# Design review: a minibinder for a Mycetocola DUF2017 family protein

A tryptophan on one of the helices is the most distinctive residue of this site on the DUF2017 family protein from Mycetocola. It belongs to a largely helical surface where leucines, valines and an isoleucine mix with many acidic side chains. Every structure and binding outcome described here comes from computational prediction, and none has been measured.

Target sequence: MSVSIGAVHLDQNGFTLLLEEHERAILSDLAVQLIEVLEDPTDPVSERLYPDAYPEDAEASAEFRRLTRGDLDDARIHGARLLADTIPADPAPALSRADAETVMRALGDLRQVLAERLSITTQTPEADPEEPLTGLYDWLGYIQESLVLALVRGDEESGRLAKS

Starting binder, 78 residues: MSSSERNRLFSIDTILDIARRMLEALKGEDIEDFKRRPGSKFLMKFIRSLYEYLEDNPDDEETREIYEELKEILERYE

Co-folded model of the target and the binder:
Amino acid sequence: MSVSIGAVHLDQNGFTLLLEEHERAILSDLAVQLIEVLEDPTDPVSERLYPDAYPEDAEASAEFRRLTRGDLDDARIHGARLLADTIPADPAPALSRADAETVMRALGDLRQVLAERLSITTQTPEADPEEPLTGLYDWLGYIQESLVLALVRGDEESGRLAKS
Amino acid sequence: MSSSERNRLFSIDTILDIARRMLEALKGEDIEDFKRRPGSKFLMKFIRSLYEYLEDNPDDEETREIYEELKEILERYE
């Protein structure tokens, strides 16, 4: 099996991002900065990354986040570190399914941070440019969607082979 | 201004750093090869939006240089 889906190539070796070296370097730099955001307990992004576990009970949801956030932050930091360390390799590495899913989630984390920054920017319009952030948001979204579709395609092939 | 605000992901300084990296790569790239790449339209959206932002907002010498390079790329890409 060998197929390209958007920015991802899927074959026997795994999932490969079809990005130029400078684009991979950008993602690596962003992943490093994401780690810094995740390590900052005062960053307001936490509400986007940790939605209420109990939507009708704010106190229970806040307590759930307080009890679980350390482990969840560690998992997100692990994913961001994977993205930061593996993506700039030359040639681009073929990722396992587990690593591709982890990279997909890290891209989602980046998009949540960007969405938080867009919300803050609209409240203080002279702080950061809003329109370039939309282009980056869509670019990251395109890469993430490519991974989602490739992961689904890989699962379909695995299910077909297992049943055959 | 706190250091966390200055170092925040997707600040103007980060956006300018992304732009510099892209501009340097595009100087050495065949524009037709770039156009064929998956997702290039989103990166061009970023470039065009940053060009328009810098045109309308106060800047220094450094951002003026980036603005002129963005203008050149946009003229070639079209």
């Amino acid at each position: 099996m060998s197929v390209s889906i958007g920015a991802v190539h899927l074959d026997q070796n795994g999932f490969t991002l079809l990005l130029e070296e400078h684009e991979r370097a950008i993602l690596s730099d962003l992943a490093v900065q994401l780690i810094e955001v995740l390590e900052d307990p005062t960053d307001p992004v936490s509400e986007r990354l940790y939605p209420d576990a109990y939507p009708e009970d704010a106190e229970a949801s806040a307590e759930f986040r307080r009890l679980t956030r350390g482990d969840l932050d560690d998992a997100r930091i692990h994913g961001a570190r994977l993205l930061a360390d593996t993506i700039p390799a030359d040639p681009a590495p073929a990722l396992s399914r587990a690593d591709a899913e982890t990279v997909m989630r890290a891209l989602g984390d980046l998009r949540q941070v960007l969405a938080e920054r867009l919300s803050i920017t609209t409240q203080t319009p002279e702080a950061d440019p809003e329109e370039p952030l939309t282009g980056l948001y869509d670019w990251l979204g395109y890469i993430q969607e490519s991974l989602v579709l490739a992961l689904v395609r890989g699962d379909e092939e695995s299910g077909r082979l297992a049943k055959s | 201004m706190s250091s966390s605000e200055r170092n925040r992901l997707f600040s103007i300084d980060t956006i300018l750093d992304i732009a510099r990296r892209m501009l340097e790569a595009l100087k050495g790239e065949d524009i037709e090869d770039f156009k064929r790449r998956p997702g290039s339209k989103f990166l061009m959206k970023f470039i065009r939006s940053l060009y328009e932002y810098l045109e309308d907002n106060p800047d220094d010498e450094e951002t003026r240089e980036i603005y002129e390079e963005l203008k050149e790329i946009l003229e070639r890409y079209e």

The binder's fourth helix lies against target Trp139 and its neighbours. Its second helix meets the target helix running from His22 to Gln33, and a loop brings binder Leu9 and Phe10 to a hydrophobic patch around target Leu30. Each mutant is made from and compared with the template, meaning the best design so far. All substitutions are in the binder.

## Glu29 to Arg

Changing Glu29 to Arg leaves the score about level with the template. This loop glutamate only grazes target His22, whereas arginine forms a salt bridge with target Glu20. Binder Arg37 also gains a hydrogen bond to the backbone of target Leu18. A positive charge suits this acidic loop, but exposed ion pairs compete with water, which may explain the lack of benefit. Glu29 stays.

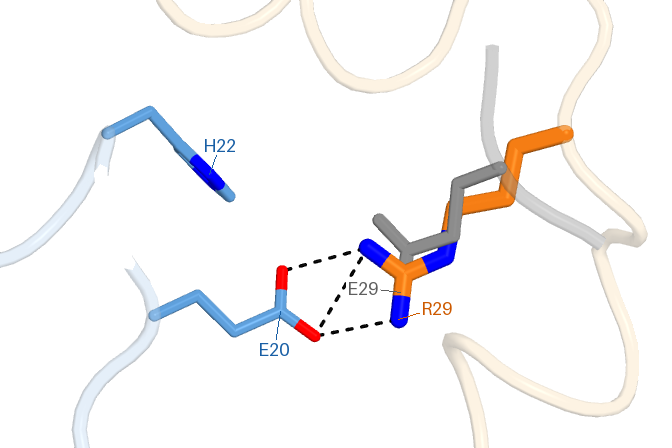
Glu29 to Arg beside target Glu20 and His22, with the old side chain in gray, the new one in orange and target residues in blue. In every panel, a dashed line is a polar contact in that particular model; the text follows the consensus of the predictions, so the two can differ.

## Leu43 to Ala

The Leu43 to Ala mutant is inferior by the score. From the fourth helix, leucine rests against target Glu23 and Trp139. Alanine makes no lasting contact, and nearby binder Phe46 loses its packing against target Gly135 and Leu136. Leucine's bulk therefore seems both to cover the tryptophan and to support the neighbouring contacts, and it is retained.

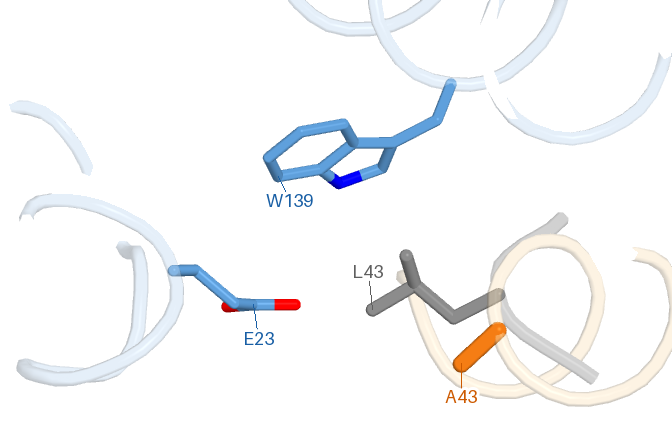
Leu43 to Ala, with target Glu23 and Trp139.

## Phe10 to Val

For Phe10 to Val, the predicted effect is roughly neutral. The loop phenylalanine touches target Leu30, Leu114, Leu133 and Leu136, while valine keeps only Leu114 and Leu133. Binder Leu9 loses its backbone hydrogen bond to target Arg117, and binder Lys45 gains contact with target Thr134. A smaller hydrophobic side chain apparently suffices for this leucine patch. The template is unchanged.

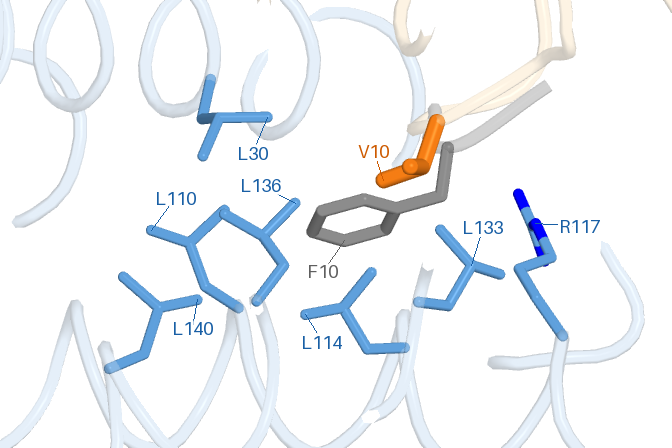
Phe10 to Val among target residues including Leu30, Leu114, Leu133 and Leu136.

## Arg37 to His

With Arg37 to His, the mutant scores far below the template. Arginine extends from a loop to lie along target Glu20 and form salt bridges with both Glu20 and Glu23. Histidine is shorter and mostly uncharged, so it may span this acidic pair poorly. The mutant cannot be placed reliably on the target, however, and the cause remains uncertain. Arginine stays.

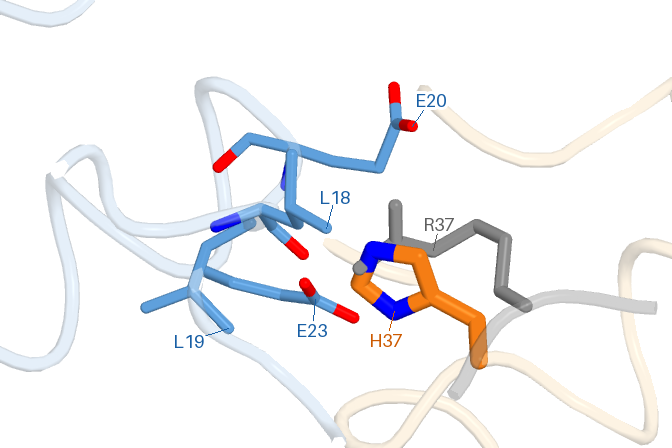
Arg37 to His, overlaid on the template's pose, near target Leu18, Leu19, Glu20 and Glu23.

## Arg8 to Gly and Phe10 to Leu

Together, Arg8 to Gly and Phe10 to Leu are expected to leave affinity about the same. Removing the loop arginine gives up a salt bridge with target Asp43 but also ends a close approach to the like-charged target Arg117, and these effects may cancel. Glycine only brushes target Gln33. Leucine keeps the phenylalanine's contacts except target Leu136, again suggesting that the patch does not require an aromatic ring. Neither substitution is adopted.

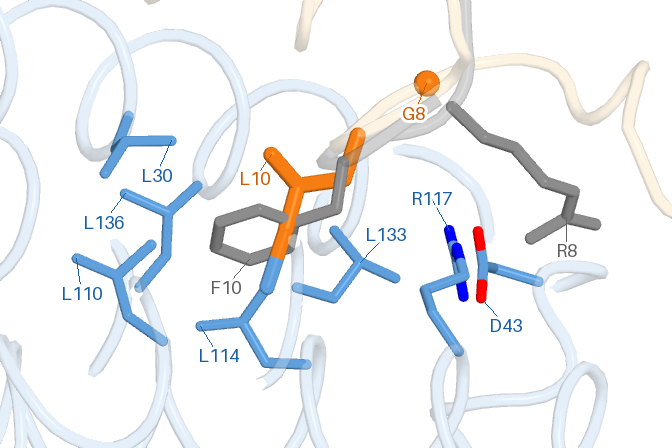
Phe10 to Leu and Arg8 to Gly, with target residues including Leu30, Asp43, Leu114, Arg117 and Leu133.

## Phe42 to Ile and Leu43 to Phe

Pairing Phe42 to Ile with Leu43 to Phe has a strongly negative predicted effect. On the fourth helix, Ile42 still meets target Trp139 and Tyr142 but loses Asp138. Phe43 adds target His22 and Ile26 to the leucine's contacts.

The second helix repacks as well: binder Ile18 trades target Leu136 for Leu30, and binder Arg21 leaves target Ala25 and Ile26. Binder Glu29 also comes near the like-charged target Glu20. The larger residue at 43 may disturb the fit, though its effect cannot be separated from the loss of the ring at 42. Both are discarded.

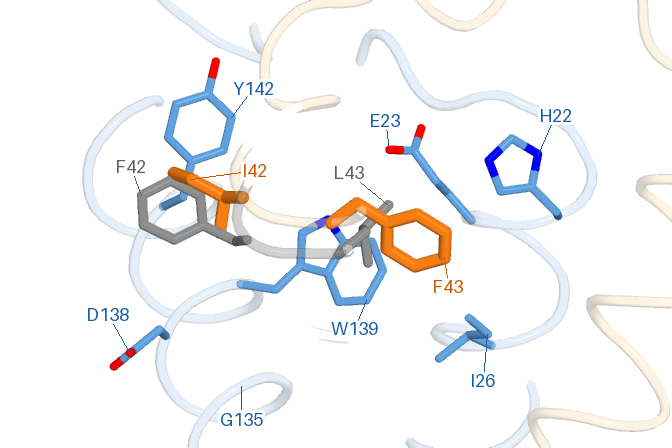
Phe42 to Ile and Leu43 to Phe, with target residues including His22, Ile26, Asp138, Trp139 and Tyr142.

## Leu43 to Met and Ser49 to Ala

The combination of Leu43 to Met and Ser49 to Ala is expected to reduce affinity. Methionine keeps target Trp139 but loses Glu23, and the salt bridge from binder Arg37 to that glutamate also disappears. Further along the fourth helix, alanine touches target Glu131 and Pro132 just as serine does. The contact changes point toward the flexible methionine without proving it responsible. The template stands.

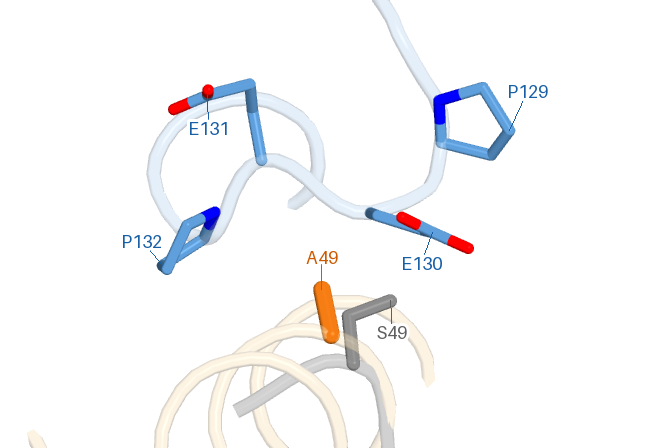
Ser49 to Ala beside target Pro129, Glu130, Glu131 and Pro132.

## Arg21 to Ala and Arg37 to Lys

A mutant carrying Arg21 to Ala and Arg37 to Lys is far inferior by the score. On the second helix, Arg21 pairs with target Asp29 and lies across target His22, Ala25 and Ile26, while alanine scarcely reaches target Ala25. Lys37 keeps the salt bridge to target Glu20 but loses the one to Glu23. The binder shifts, bringing its Leu26 and Phe34 against target His22. Weakening two charged attachments at once plausibly explains the result, and both arginines are kept.

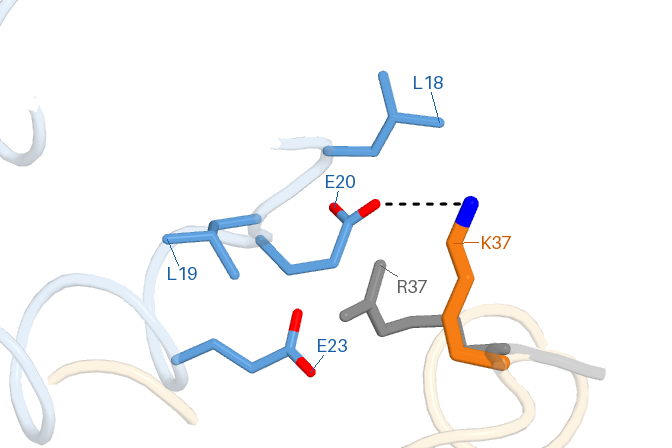
Arg37 to Lys, with target Leu18, Leu19, Glu20 and Glu23.

## Pro38 to Phe and Tyr53 to Ile

Pro38 to Phe with Tyr53 to Ile scores far below the template. Pro38, early in the fourth helix, contacts target Tyr142, and Tyr53, several turns later, contacts target Pro129. Both pair a proline with an aromatic ring, often a favourable arrangement, and the substitutions remove both pairings. The prediction gives no dependable complex from which to assign the cause. Neither is carried forward.

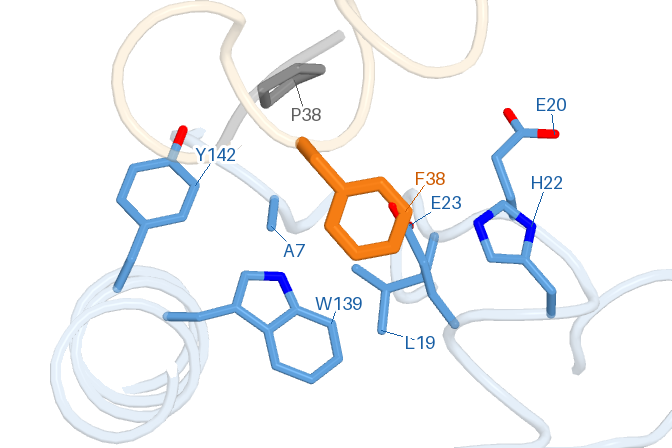
Pro38 to Phe, superimposed on the template's pose, near target residues including Glu23, Trp139 and Tyr142.

## Phe10 to Tyr and Phe46 to Val

The predicted effect of Phe10 to Tyr plus Phe46 to Val is strongly negative. No trustworthy binding arrangement emerges, so only the old contacts offer clues. Tyrosine would bring a polar hydroxyl into the target's leucine patch. Valine, a poorer helix former, would replace the ring that covers target Pro132, Gly135 and Leu136. Either could be costly, and the template keeps both phenylalanines.

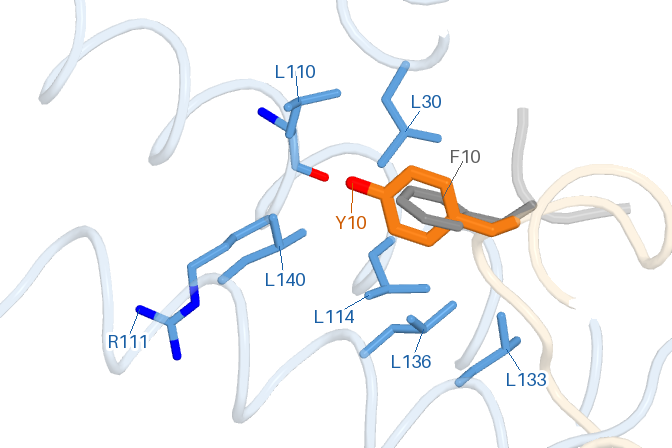
Phe10 to Tyr, laid onto the template's pose, among target residues including Leu30, Leu110, Leu114 and Leu136.

## Thr14 to Gly and Glu52 to Lys

A mutant carrying Thr14 to Gly and Glu52 to Lys is superior by the score. On the second helix, threonine's hydrogen bond to target Gln33 gives way to one from the glycine backbone. On the fourth, Glu52 has no stable target contact, whereas lysine forms a salt bridge with target Glu130.

Binder Ile18 gains packing against target Asp29 and Leu30 while losing Leu136. Binder Arg21 moves its packing from target Ile26 to Asp29, and binder Leu43 leaves target Glu23. Glycine may allow a closer approach, and lysine complements an acidic loop, but neither is tested alone. This double mutant becomes the template.

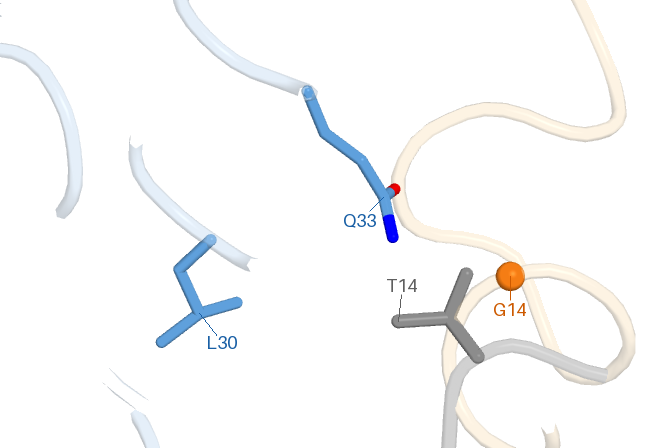
Thr14 to Gly beside target Leu30 and Gln33.

## Arg37 to Gln

Arg37 to Gln scores about the same as the new template. Glutamine gives up the salt bridges to target Glu20 and Glu23 and the hydrogen bond to the backbone of target Leu18. It still lies against target Glu20 and now hydrogen bonds to target His22. Binder Glu29 loses its bond to that histidine's backbone, while binder Ile15 gains target Leu136.

Positive charge at 37 is thus dispensable in this template, perhaps because a flexible polar side chain can find another partner. Lost charge alone may therefore not explain the histidine result. Arg37 remains.

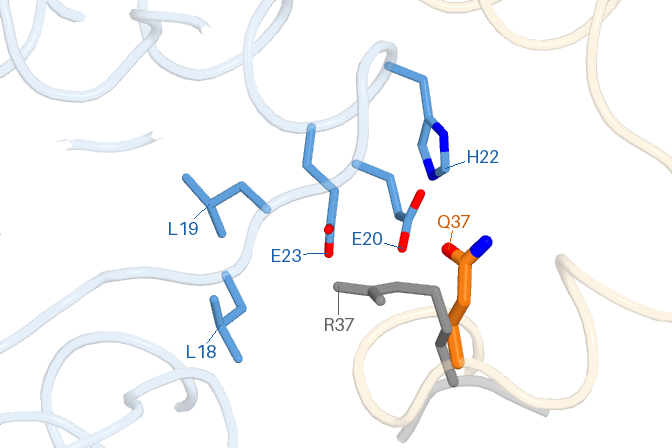
Arg37 to Gln, with target Leu18, Leu19, Glu20, His22 and Glu23.

## Glu29 to Asp and Leu43 to Met

Combining Glu29 to Asp with Leu43 to Met is expected to reduce affinity sharply. In this template, Glu29 rests on target His22 and hydrogen bonds to its side chain and backbone, but the shorter aspartate hardly reaches it. Methionine retains target Trp139 and loses Ile26.

Binder Gly14 also loses its bond to target Gln33, and binder Arg37 its links to target Leu18 and Glu23, although binder Tyr53 gains target Pro132. Both mutants containing Met43 lose that Glu23 salt bridge, hinting that leucine helps position the neighbouring loop. The pair is dropped.

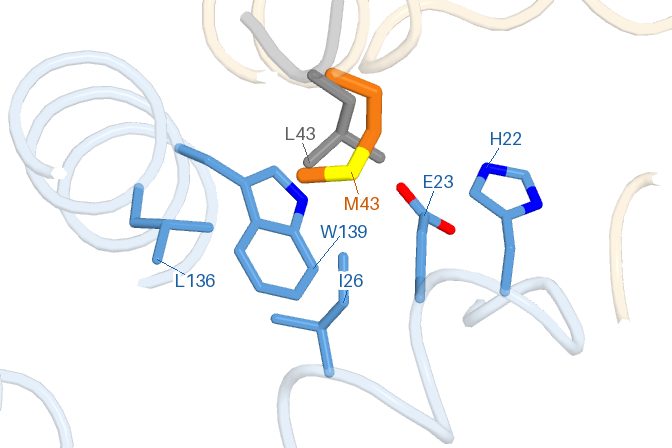
Leu43 to Met among target His22, Glu23, Ile26, Leu136 and Trp139.

## Ile18 to Leu and Leu43 to Phe

By the score, Ile18 to Leu with Leu43 to Phe is far inferior. On the second helix, the new leucine keeps target Ile26 and Asp29 but misses Leu30. Phe43 adds target His22 and Glu23, yet binder Gly14 loses its bond to target Gln33, binder Arg21 its packing on target Asp29, and binder Pro38 its contact with target Tyr142. Binder Glu29 also nears the like-charged target Glu21. As before, the ring may gain local contact at the expense of the wider fit, although it is never tested alone. The template is unchanged.

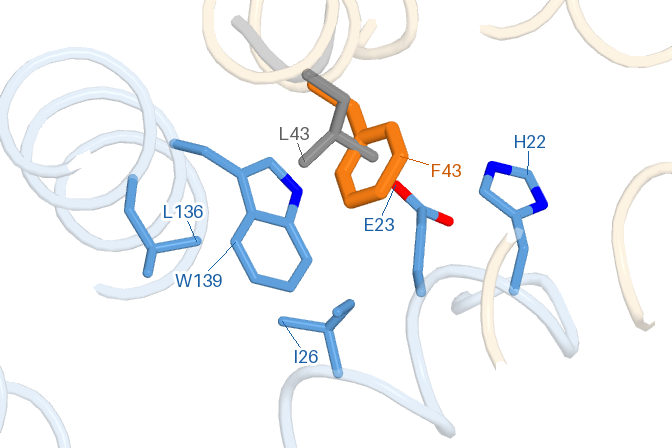
Leu43 to Phe among target His22, Glu23, Ile26, Leu136 and Trp139.

## Ile18 to Val and Met22 to Gln

With Ile18 to Val and Met22 to Gln, the mutant scores far below the template. Both original residues press on target Ile26 from the second helix. Valine keeps that contact but loses target Asp29 and Leu30, and polar glutamine only skims target His22 and Ile26. Binder Ala25, Leu26 and Glu29 also lose contacts around target Glu21 and His22. New packing by binder Leu43 and Tyr53 apparently cannot offset the thinner hydrophobic face. Neither substitution is kept.

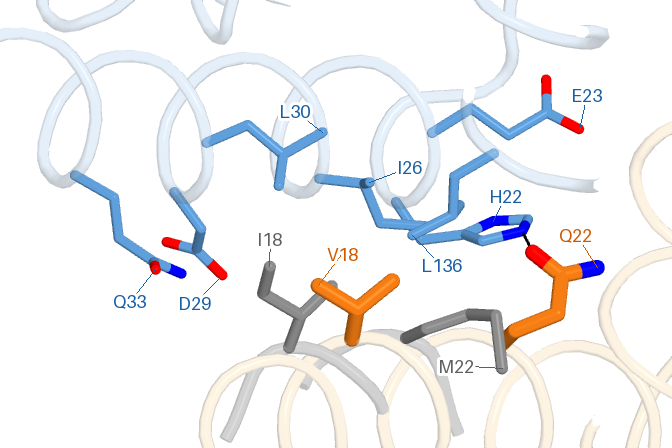
Ile18 to Val and Met22 to Gln, with target residues including His22, Ile26, Asp29 and Leu30.

## Leu9 to Pro

Changing Leu9 to Pro is expected to enhance affinity. Proline preserves this loop position's packing against target Gln33, Glu36 and Val37, along with its backbone hydrogen bond to target Arg117. The gains lie elsewhere: binder Arg8 meets target Gln33, binder Ile15 meets target Pro132, and binder Ile18 regains target Leu136. Proline restricts backbone rotation, so it may hold the loop in a shape that seats the second helix better. The substitution is carried forward.

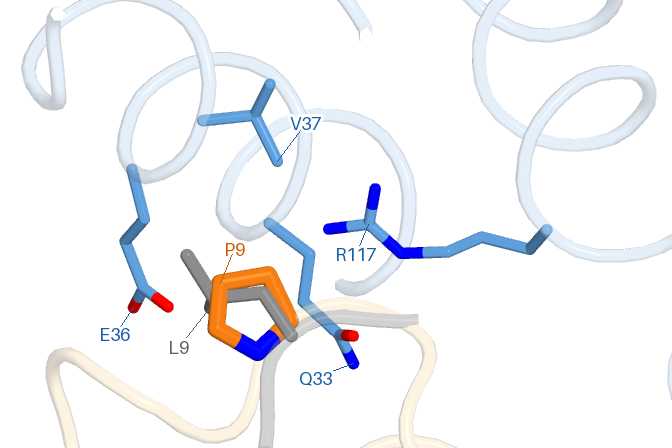
Leu9 to Pro beside target Gln33, Glu36, Val37 and Arg117.

## Leu9 to Pro, Thr14 to Gly and Glu52 to Lys together

The best design overall carries these three substitutions. It scores above the starting binder, and its interface is predicted with confidence.

Final sequence: MSSSERNRPFSIDGILDIARRMLEALKGEDIEDFKRRPGSKFLMKFIRSLYKYLEDNPDDEETREIYEELKEILERYE

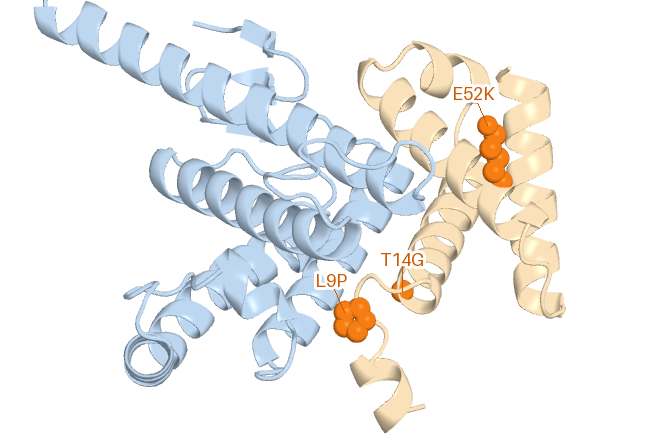
The whole final complex, with the target in pale blue, the binder in pale orange and the side chains that differ from the start as orange spheres.

## What the target wants from a binder

The predictions favour a closely fitted hydrophobic centre. Binder Ile18 and Met22 cover target Ile26, binder Phe42 and Leu43 cover target Trp139, and binder Phe46 lies over target Pro132 and Leu136. Leucine is the preferred side chain at 43: alanine alone scores lower, as does every pair containing methionine or phenylalanine there. Binder position 10 fills the leucine patch and is more tolerant, accepting valine or leucine in the starting design. Beside it, proline is favoured at 9.

Around this centre, the predictions favour polar partners with enough reach. Binder Arg21 pairs with target Asp29, binder Lys45 with target Asp138, and binder Glu29 with target His22. Position 37 suits arginine or, in the later template, glutamine. Gly14 and Lys52 are supported only as a pair, and while the glycine's bond to target Gln33 persists in the final model, the lysine's salt bridge does not.

The clearest substitutions to avoid are histidine at 37 and alanine at 43. The double mutants also argue, less specifically, against trimming the second helix's side chains at 18, 21 and 22 or replacing the fourth helix's proline and aromatic rings. An added contact is not enough by itself, so a new substitution is best judged by how the whole modelled interface responds.